Side-chain substitutions in a minibinder against a bullfrog MADF domain-containing protein

The target is a MADF domain-containing protein from Aquarana catesbeiana, possibly a single domain of it: MAFEEMVKMVSILRREDYDVKKGPYTRPNMRKDKIMSSVVTVLEQKFGIKRAKEQLRKRWSDLKTREPEQYW

The starting design, and first reference, is a helical minibinder of 91 residues: PSRLQREVRRALRSGLRALRRARSRREAARVVRRYIRRARRILMRARRAGTVTESDMRALLRAFKSLGELAPSQGHERLYDRLALSMGLMQ

Folding the sequences together gives this model.
């Protein structure tokens, strides 16, 4: 996955609070899926490359494991 | 070129010089981490000022990518990821 693609994905996931619990009455799996679908759309529009949602979920999980969010 | 772009270019040159002098993989990793922190400070300053242009962002992306690609192959993926994460979180 190219550097610019990862940067854009991370910016969207932060803007949307992807890993933030939104209260007891939310559907977090549906919300996360919608956010990740929007990332797929944006990456295709900006870079011309269609990525599978599962590829993006794995990439995000790997990025978090290597650099804990509290570091920010 | 803007002040931000000149500052980023100076940081890249300094990072390249320091990386060429590194005598071990551990020293190279310390050099890259130091320049990640410096680049983050530059970006945060510009973001607070509200004067960051698309051209400025492209210059930062190129500089961070260039620094990440100079690290040893096994360290490159971690440093590359750290730079990408930093840039994305700062936007």
């Amino acid at each position: 996955m190219a550097f610019e693609e990862m940067v854009k994905m991370v910016s969207i996931l932060r803007r949307e609070d992807y890993d933030v619990k939104k209260g007891p009455y939310t559907r977090p799996n549906m919300r996360k899926d919608k956010i990740m679908s929007s990332v797929v759309t944006v990456l295709e529009q900006k870079f011309g490359i269609k990525r599978a949602k599962e590829q993006l979920r794995k990439r995000w999980s790997d990025l978090k494991t290597r650099e804990p969010e509290q570091y920010w | 070129p803007s002040r931000l772009q000149r500052e980023v270019r100076r940081a890249l040159r300094s990072g390249l010089r320091a990386l060429r002098r590194a005598r071990s993989r551990r020293e190279a990793a310390r050099v890259v981490r130091r320049y990640i922190r410096r680049a983050r400070r530059i970006l945060m300053r510009a973001r607070r000022a509200g004067t960051v242009t698309e051209s400025d962002m492209r210059a930062l992306l190129r500089a961070f990518k260039s620094l990440g690609e100079l690290a040893p192959s096994q360290g490159h993926e971690r440093l590359y990821d750290r730079l990408a994460l930093s840039m994305g979180l700062m936007q």

The site combines hydrophobic target residues (Phe3, Met6, Val7, Val10, Trp60, Leu63, Trp72) with charged ones (Glu4, Arg14, Arg59, Arg66, Glu67). The binder meets them mainly through its third and fourth helices. All structures and binding effects described here are computed, not measured. Each variant carries substitutions in the binder and is compared with the reference, the best design so far.

Alanine in place of Gly68, with glutamate in place of Leu89, makes the modelled interaction much stronger. In helix 3, alanine reaches target Phe3, where glycine had no stable contact. In helix 4, glutamate gives up leucine's contact with target Val10 but stays against Arg14 and adds a salt bridge to it. Target Trp72 also trades binder Arg40 for Val32 and Arg33. Both the added methyl group and the charge pair plausibly help, and this variant becomes the reference.

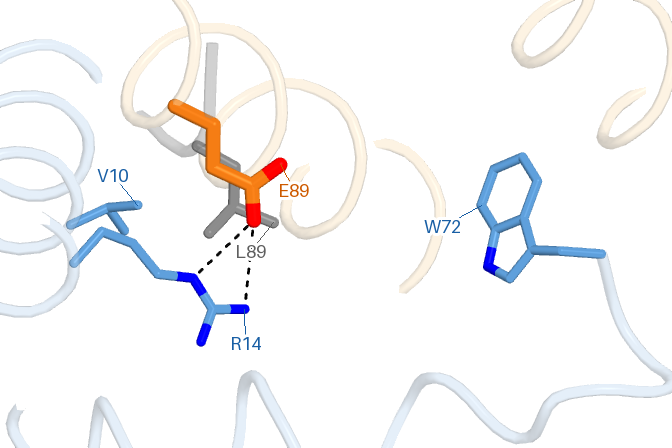
Glutamate in place of Leu89, with the old side chain gray, the new one orange, and target Val10, Arg14 and Trp72 blue. Only one of the repeated predictions is pictured each time, with dashes for its possible hydrogen bonds; the text follows the consensus of the predictions, so the two can differ.

Histidine in place of Arg82 and tyrosine in place of Ala84 are predicted to diminish binding sharply. In the reference, Arg82 rests on target Trp72 and Ala84 fits against target Phe3 and Met6. The variant cannot be placed reliably, perhaps because a tyrosine ring needs more room than position 84 offers.

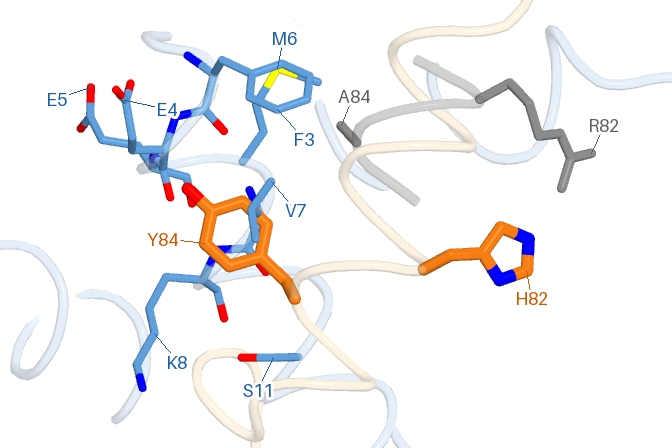
Tyrosine at 84 and histidine at 82, overlaid on the reference pose near target Phe3, Met6 and Val7.

With isoleucine in place of Val32 and phenylalanine in place of both Glu77 and Leu83, the modelled interaction gets much weaker. Position 32, in helix 2, loses target Trp72. Position 77 has no lasting partner either way, and position 83 still meets target Phe3. These modest changes do not readily explain so large a drop.

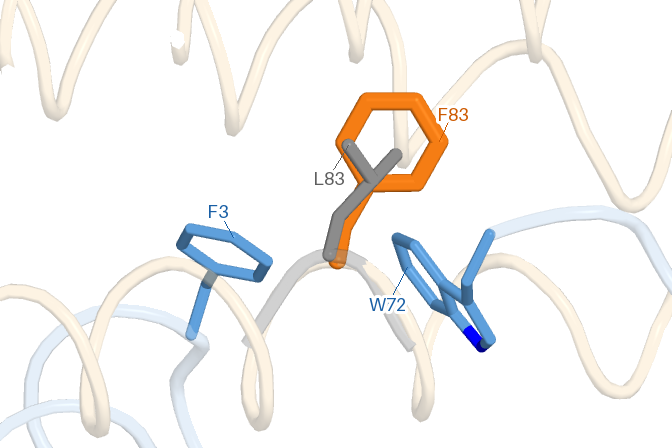
Phenylalanine in place of Leu83, with target Phe3 and Trp72.

Lysine in place of both Arg25 and Ala29 greatly diminishes predicted binding. Position 25 has no regular contact before or after, while 29 grazes target Tyr71 instead of Trp72. Binder Arg78 now lies against target Arg66, so repulsion between positive charges may contribute.

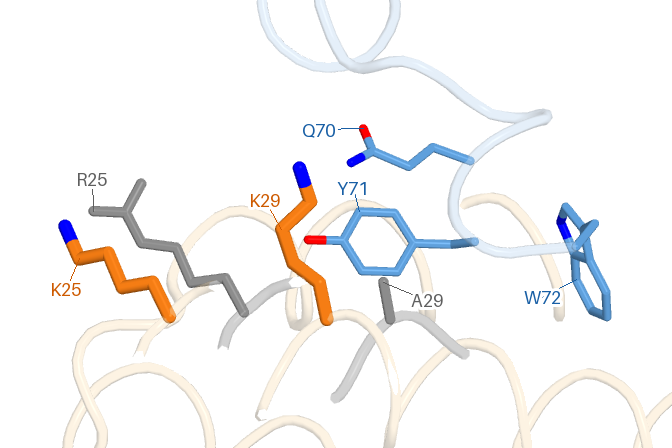
Lysines at 25 and 29, with target Gln70, Tyr71 and Trp72.

Serine in place of Arg25 and glutamate in place of Asp81 leave the modelled interaction about the same. The longer acid keeps aspartate's salt bridge to target Arg59 and its contact with Leu63, and adds a bridge to target Arg66. Position 25 stays unengaged. An extra charge pair need not pay, possibly because charged groups must shed water to form it.

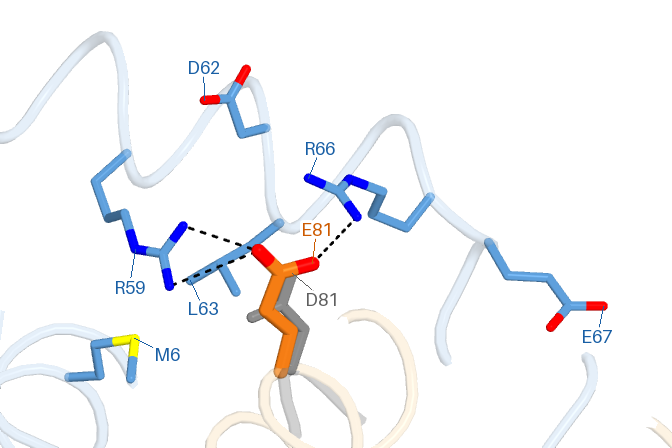
Glutamate in place of Asp81, with target Arg59, Leu63 and Arg66.

Histidine in place of Phe64, together with methionine in place of Gly88, weakens the modelled interaction. Histidine preserves the contact with target Phe3. Glycine only brushed the target, whereas methionine presses against its Val10, Ser11 and Arg14. Meanwhile binder Val32 and Arg33 lose target Trp72, and binder Leu61 loses target Val7, suggesting that added bulk here disturbs the fit elsewhere.

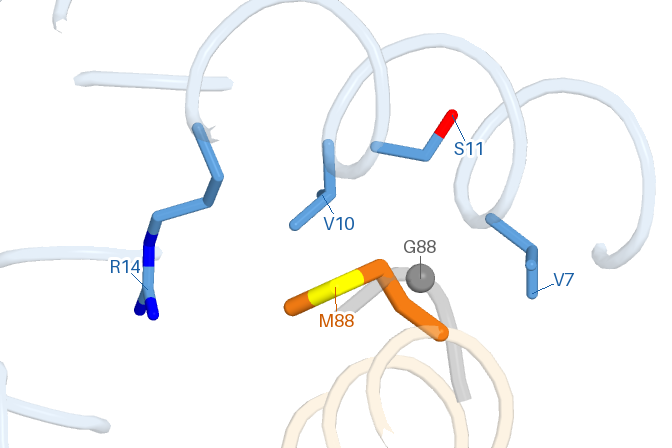
Methionine in place of Gly88, with target Val7, Val10, Ser11 and Arg14.

Histidine in place of Arg82, valine in place of Leu85 and asparagine in place of Glu89 make little difference to predicted binding. Position 82 moves from target Trp72 to Pro68. Valine keeps target Val10 and exchanges Trp60 for Leu63, and asparagine holds target Arg14 by a hydrogen bond instead of a salt bridge. Since histidine at 82 is tolerated here, tyrosine at 84 is the likelier cause of the earlier loss.

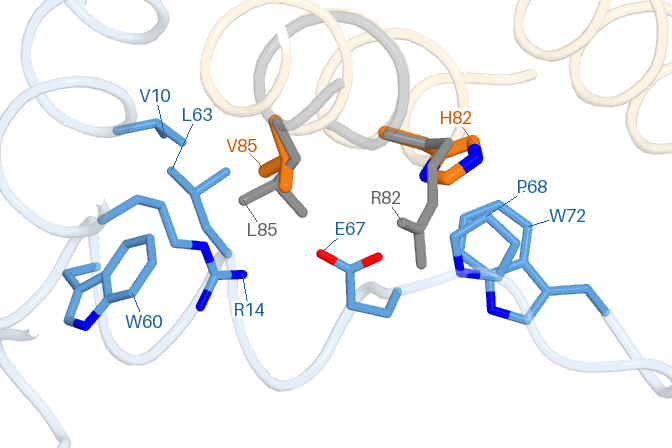
Valine at 85 and histidine at 82, with target Val10, Trp60, Leu63, Pro68 and Trp72.

A variant with histidine in place of Asp81, valine in place of Leu83 and tryptophan in place of Ala84 is predicted to bind far more weakly. The original residues cover target Arg59, Leu63, Phe3 and Met6, and no trustworthy pose emerges for their replacements. Crowding at 84 is again plausible, though it is not tested alone.

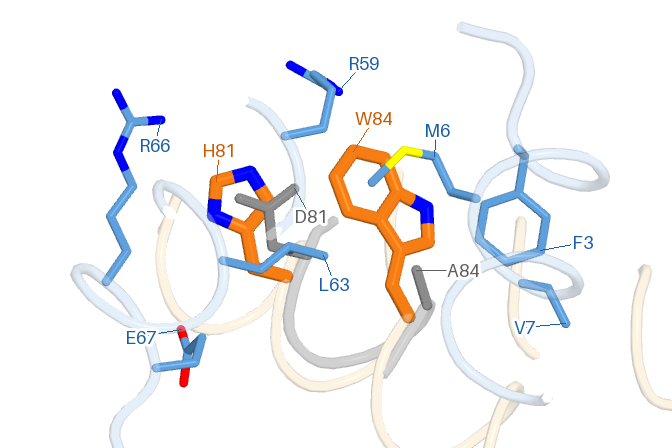
Tryptophan at 84 and histidine at 81, with target Phe3, Met6, Arg59 and Leu63.

Phenylalanine in place of Leu61, serine in place of Lys65 and leucine in place of Arg82 weaken the modelled interaction severely. Position 61 keeps target Phe3 but loses Glu4 and Val7. Serine lacks lysine's contact with target Phe3 and its salt bridge to Glu4, and position 82 moves from target Trp72 to Arg66. The binder shifts and its Phe64 also leaves target Phe3, consistent with helix 3 losing its grip.

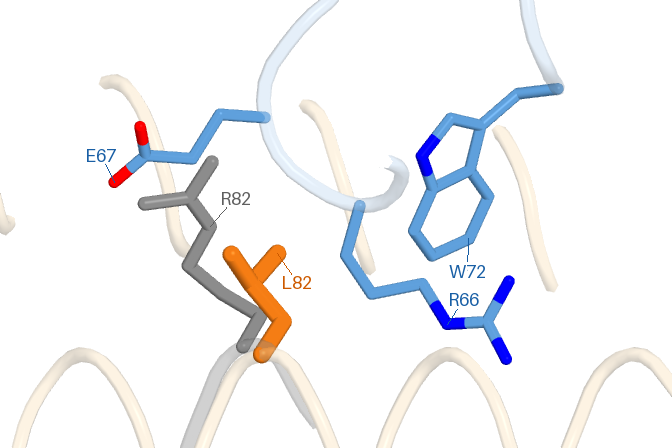
Leucine in place of Arg82, with target Arg66, Glu67 and Trp72.

With leucine in place of Phe64 and serine in place of Leu85, predicted binding falls steeply. Position 64 loses target Phe3, position 85 loses target Val10 and Trp60, and the binder adopts a different pose. Small, polar serine probably suits this hydrophobic patch less than leucine or valine, although losing the ring at 64 may also matter.

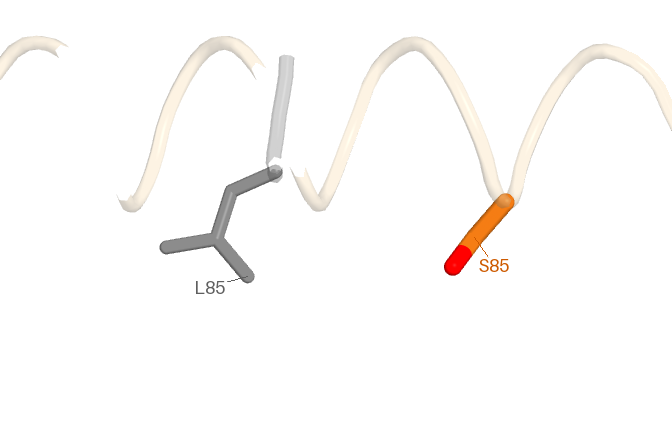
Serine in place of Leu85, with the reference binder overlaid on the variant's pose.

Glutamine in place of Leu61, asparagine in place of Asp81 and leucine in place of Glu89 are predicted to diminish binding greatly. Leu61 lay against target Phe3, Glu4 and Val7, and the two acids paired with target Arg59 and Arg14. Removing both charges may be costly, but the pose is too uncertain to show new contacts.

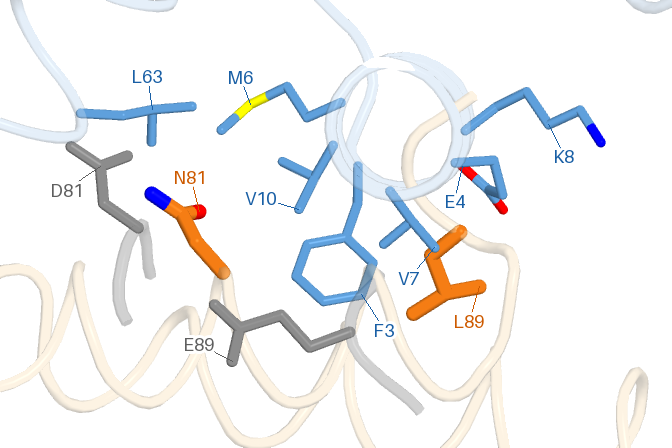
Asparagine at 81 and leucine at 89, overlaid on the reference pose near target Met6, Val10 and Leu63.

Methionine in place of Val32, valine in place of Phe64 and asparagine in place of Gly88 give a far weaker modelled interaction. In the reference, these positions respectively meet target Trp72, meet Phe3 and skim Val7, Val10 and Ser11. Without a dependable pose, the missing ring at 64 and the added bulk at 88 are only candidate explanations.

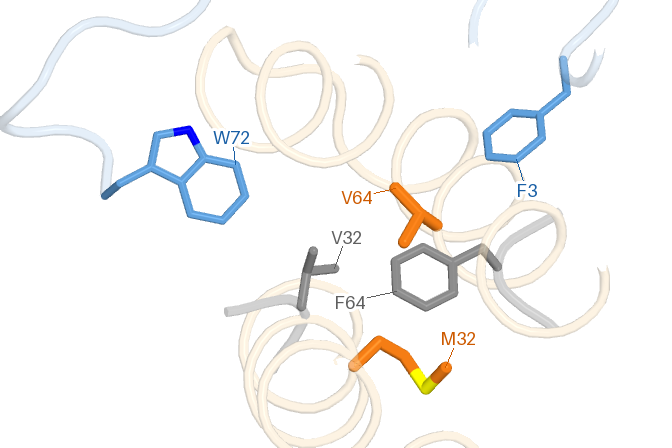
Methionine at 32 and valine at 64, overlaid on the reference pose with target Phe3 and Trp72.

Glutamate in place of Arg25, isoleucine in place of Ala29 and lysine in place of Leu79 bring a large drop in predicted binding. Position 25 remains without a partner, and 29 loses its faint touch on target Trp72. Lysine still meets that tryptophan, but may suit its ring less than leucine does. Binder Val32 also loses target Trp72, and binder Lys65 no longer nestles against target Phe3 and Glu4. A new salt bridge from binder Asp81 to target Arg66 does not compensate.

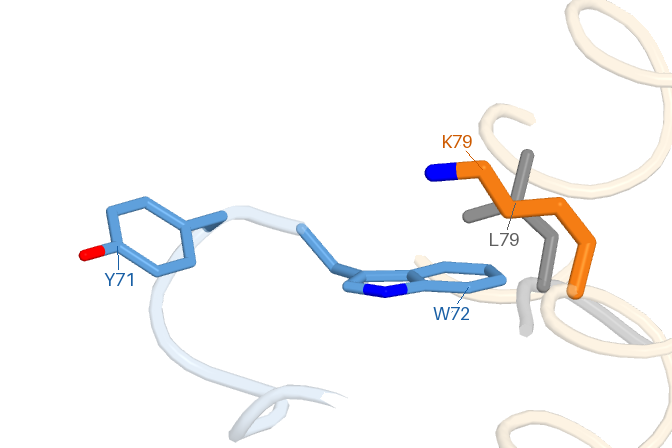
Lysine in place of Leu79, with target Tyr71 and Trp72.

With lysine in place of Arg78 and glycine in place of Ala84, the modelled interaction becomes much weaker. The pose changes, position 78 loses a marginal contact with target Glu67, and 84 loses target Phe3 and Met6. Glycine removes a methyl group and tends to destabilize helices, so position 84 may be as sensitive to shrinking as to growing.

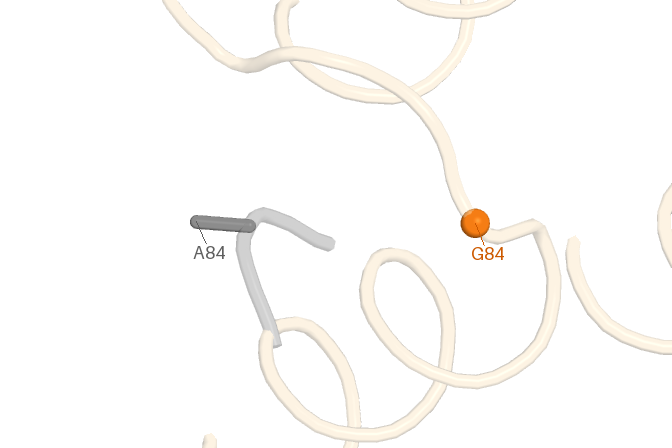
Glycine in place of Ala84, with the reference binder overlaid on the variant's pose.

Histidine in place of Phe64 and glutamate in place of Tyr80 leave predicted binding essentially unchanged. Histidine again meets target Phe3, as a flat ring might be expected to. Glutamate keeps target Met6 but loses tyrosine's packing and backbone hydrogen bond with target Phe3. This tolerance points to methionine at 88 as the likelier burden in the earlier variant with histidine at 64.

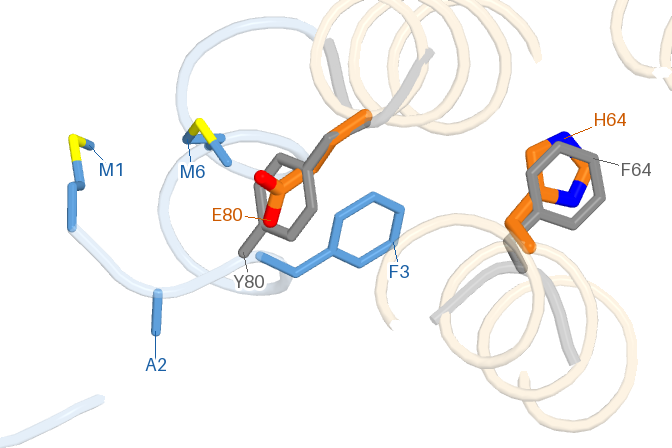
Glutamate at 80 and histidine at 64, with target Phe3 and Met6.

Glutamine in place of Leu61, lysine in place of Pro72 and phenylalanine in place of Asp81 are predicted to boost binding. Phenylalanine gives up the salt bridge but lies against target Met6, Arg59 and Leu63, a surface whose nonpolar parts plausibly suit a ring. Glutamine retains only target Val7, and binder Tyr80 loses its hydrogen bond. Binder position 72 has no persistent contact either way, though replacing proline may steady helix 3. No single substitution can be credited, and all three pass into the new reference.

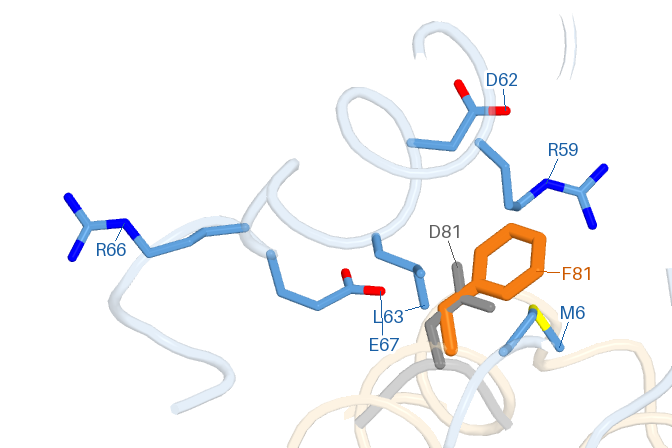
Phenylalanine in place of Asp81, with target Met6, Arg59 and Leu63.

Leucine in place of Arg9 and alanine in place of Arg82 keep the modelled interaction about level with this reference, which is retained. Position 9, in helix 1, engages nothing on the target consistently, and alanine touches target Trp72 as arginine did. Helix 2 gains contacts with target Trp72 while losing others with Tyr71.

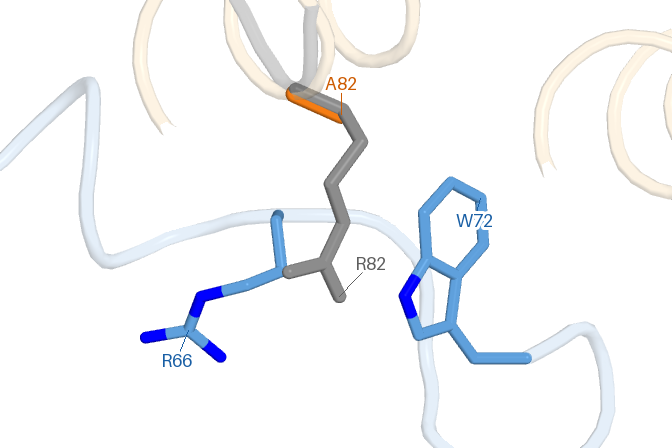
Alanine in place of Arg82, with target Arg66 and Trp72.

The best design overall carries Gln61, Ala68, Lys72, Phe81 and Glu89, and is predicted to bind much more strongly than the start: PSRLQREVRRALRSGLRALRRARSRREAARVVRRYIRRARRILMRARRAGTVTESDMRALQRAFKSLAELAKSQGHERLYFRLALSMGEMQ

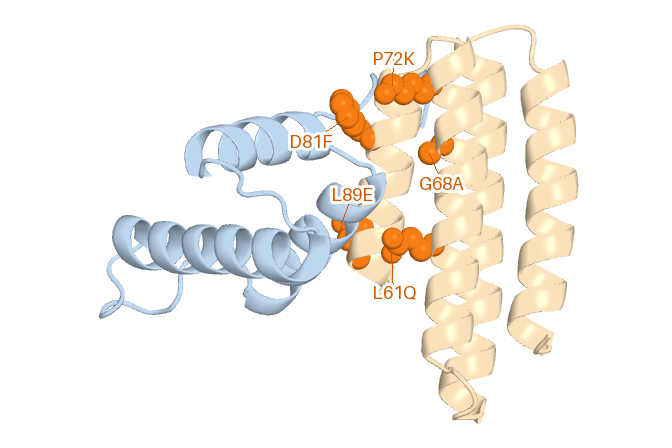
The whole final complex, with the target pale blue, the binder pale orange and the substituted side chains as orange spheres.

The predictions favor a binder whose third and fourth helices cover the target's hydrophobic face. Against target Phe3 and Met6, that means a ring at binder position 64 and alanine at 68 and 84. Leucine or valine at 85 covers target Val10. Phenylalanine at 81 sits against target Met6, Arg59 and Leu63 in the best design, although acids also fit there. At the edges, binder Lys65 pairs with target Glu4, and glutamate or asparagine at 89 engages target Arg14, while helix 2 meets target Tyr71 and Trp72. Binder positions 80 and 82 appear more permissive.

The predictions disfavor variants with glycine or a large ring at 84, bulk at 88, serine at 85, an aliphatic residue at 64, or substitutions at 29 and 32. Because every variant combines substitutions, these preferences are inferences, but together they suggest that preserving the overall fit matters more than adding any one contact.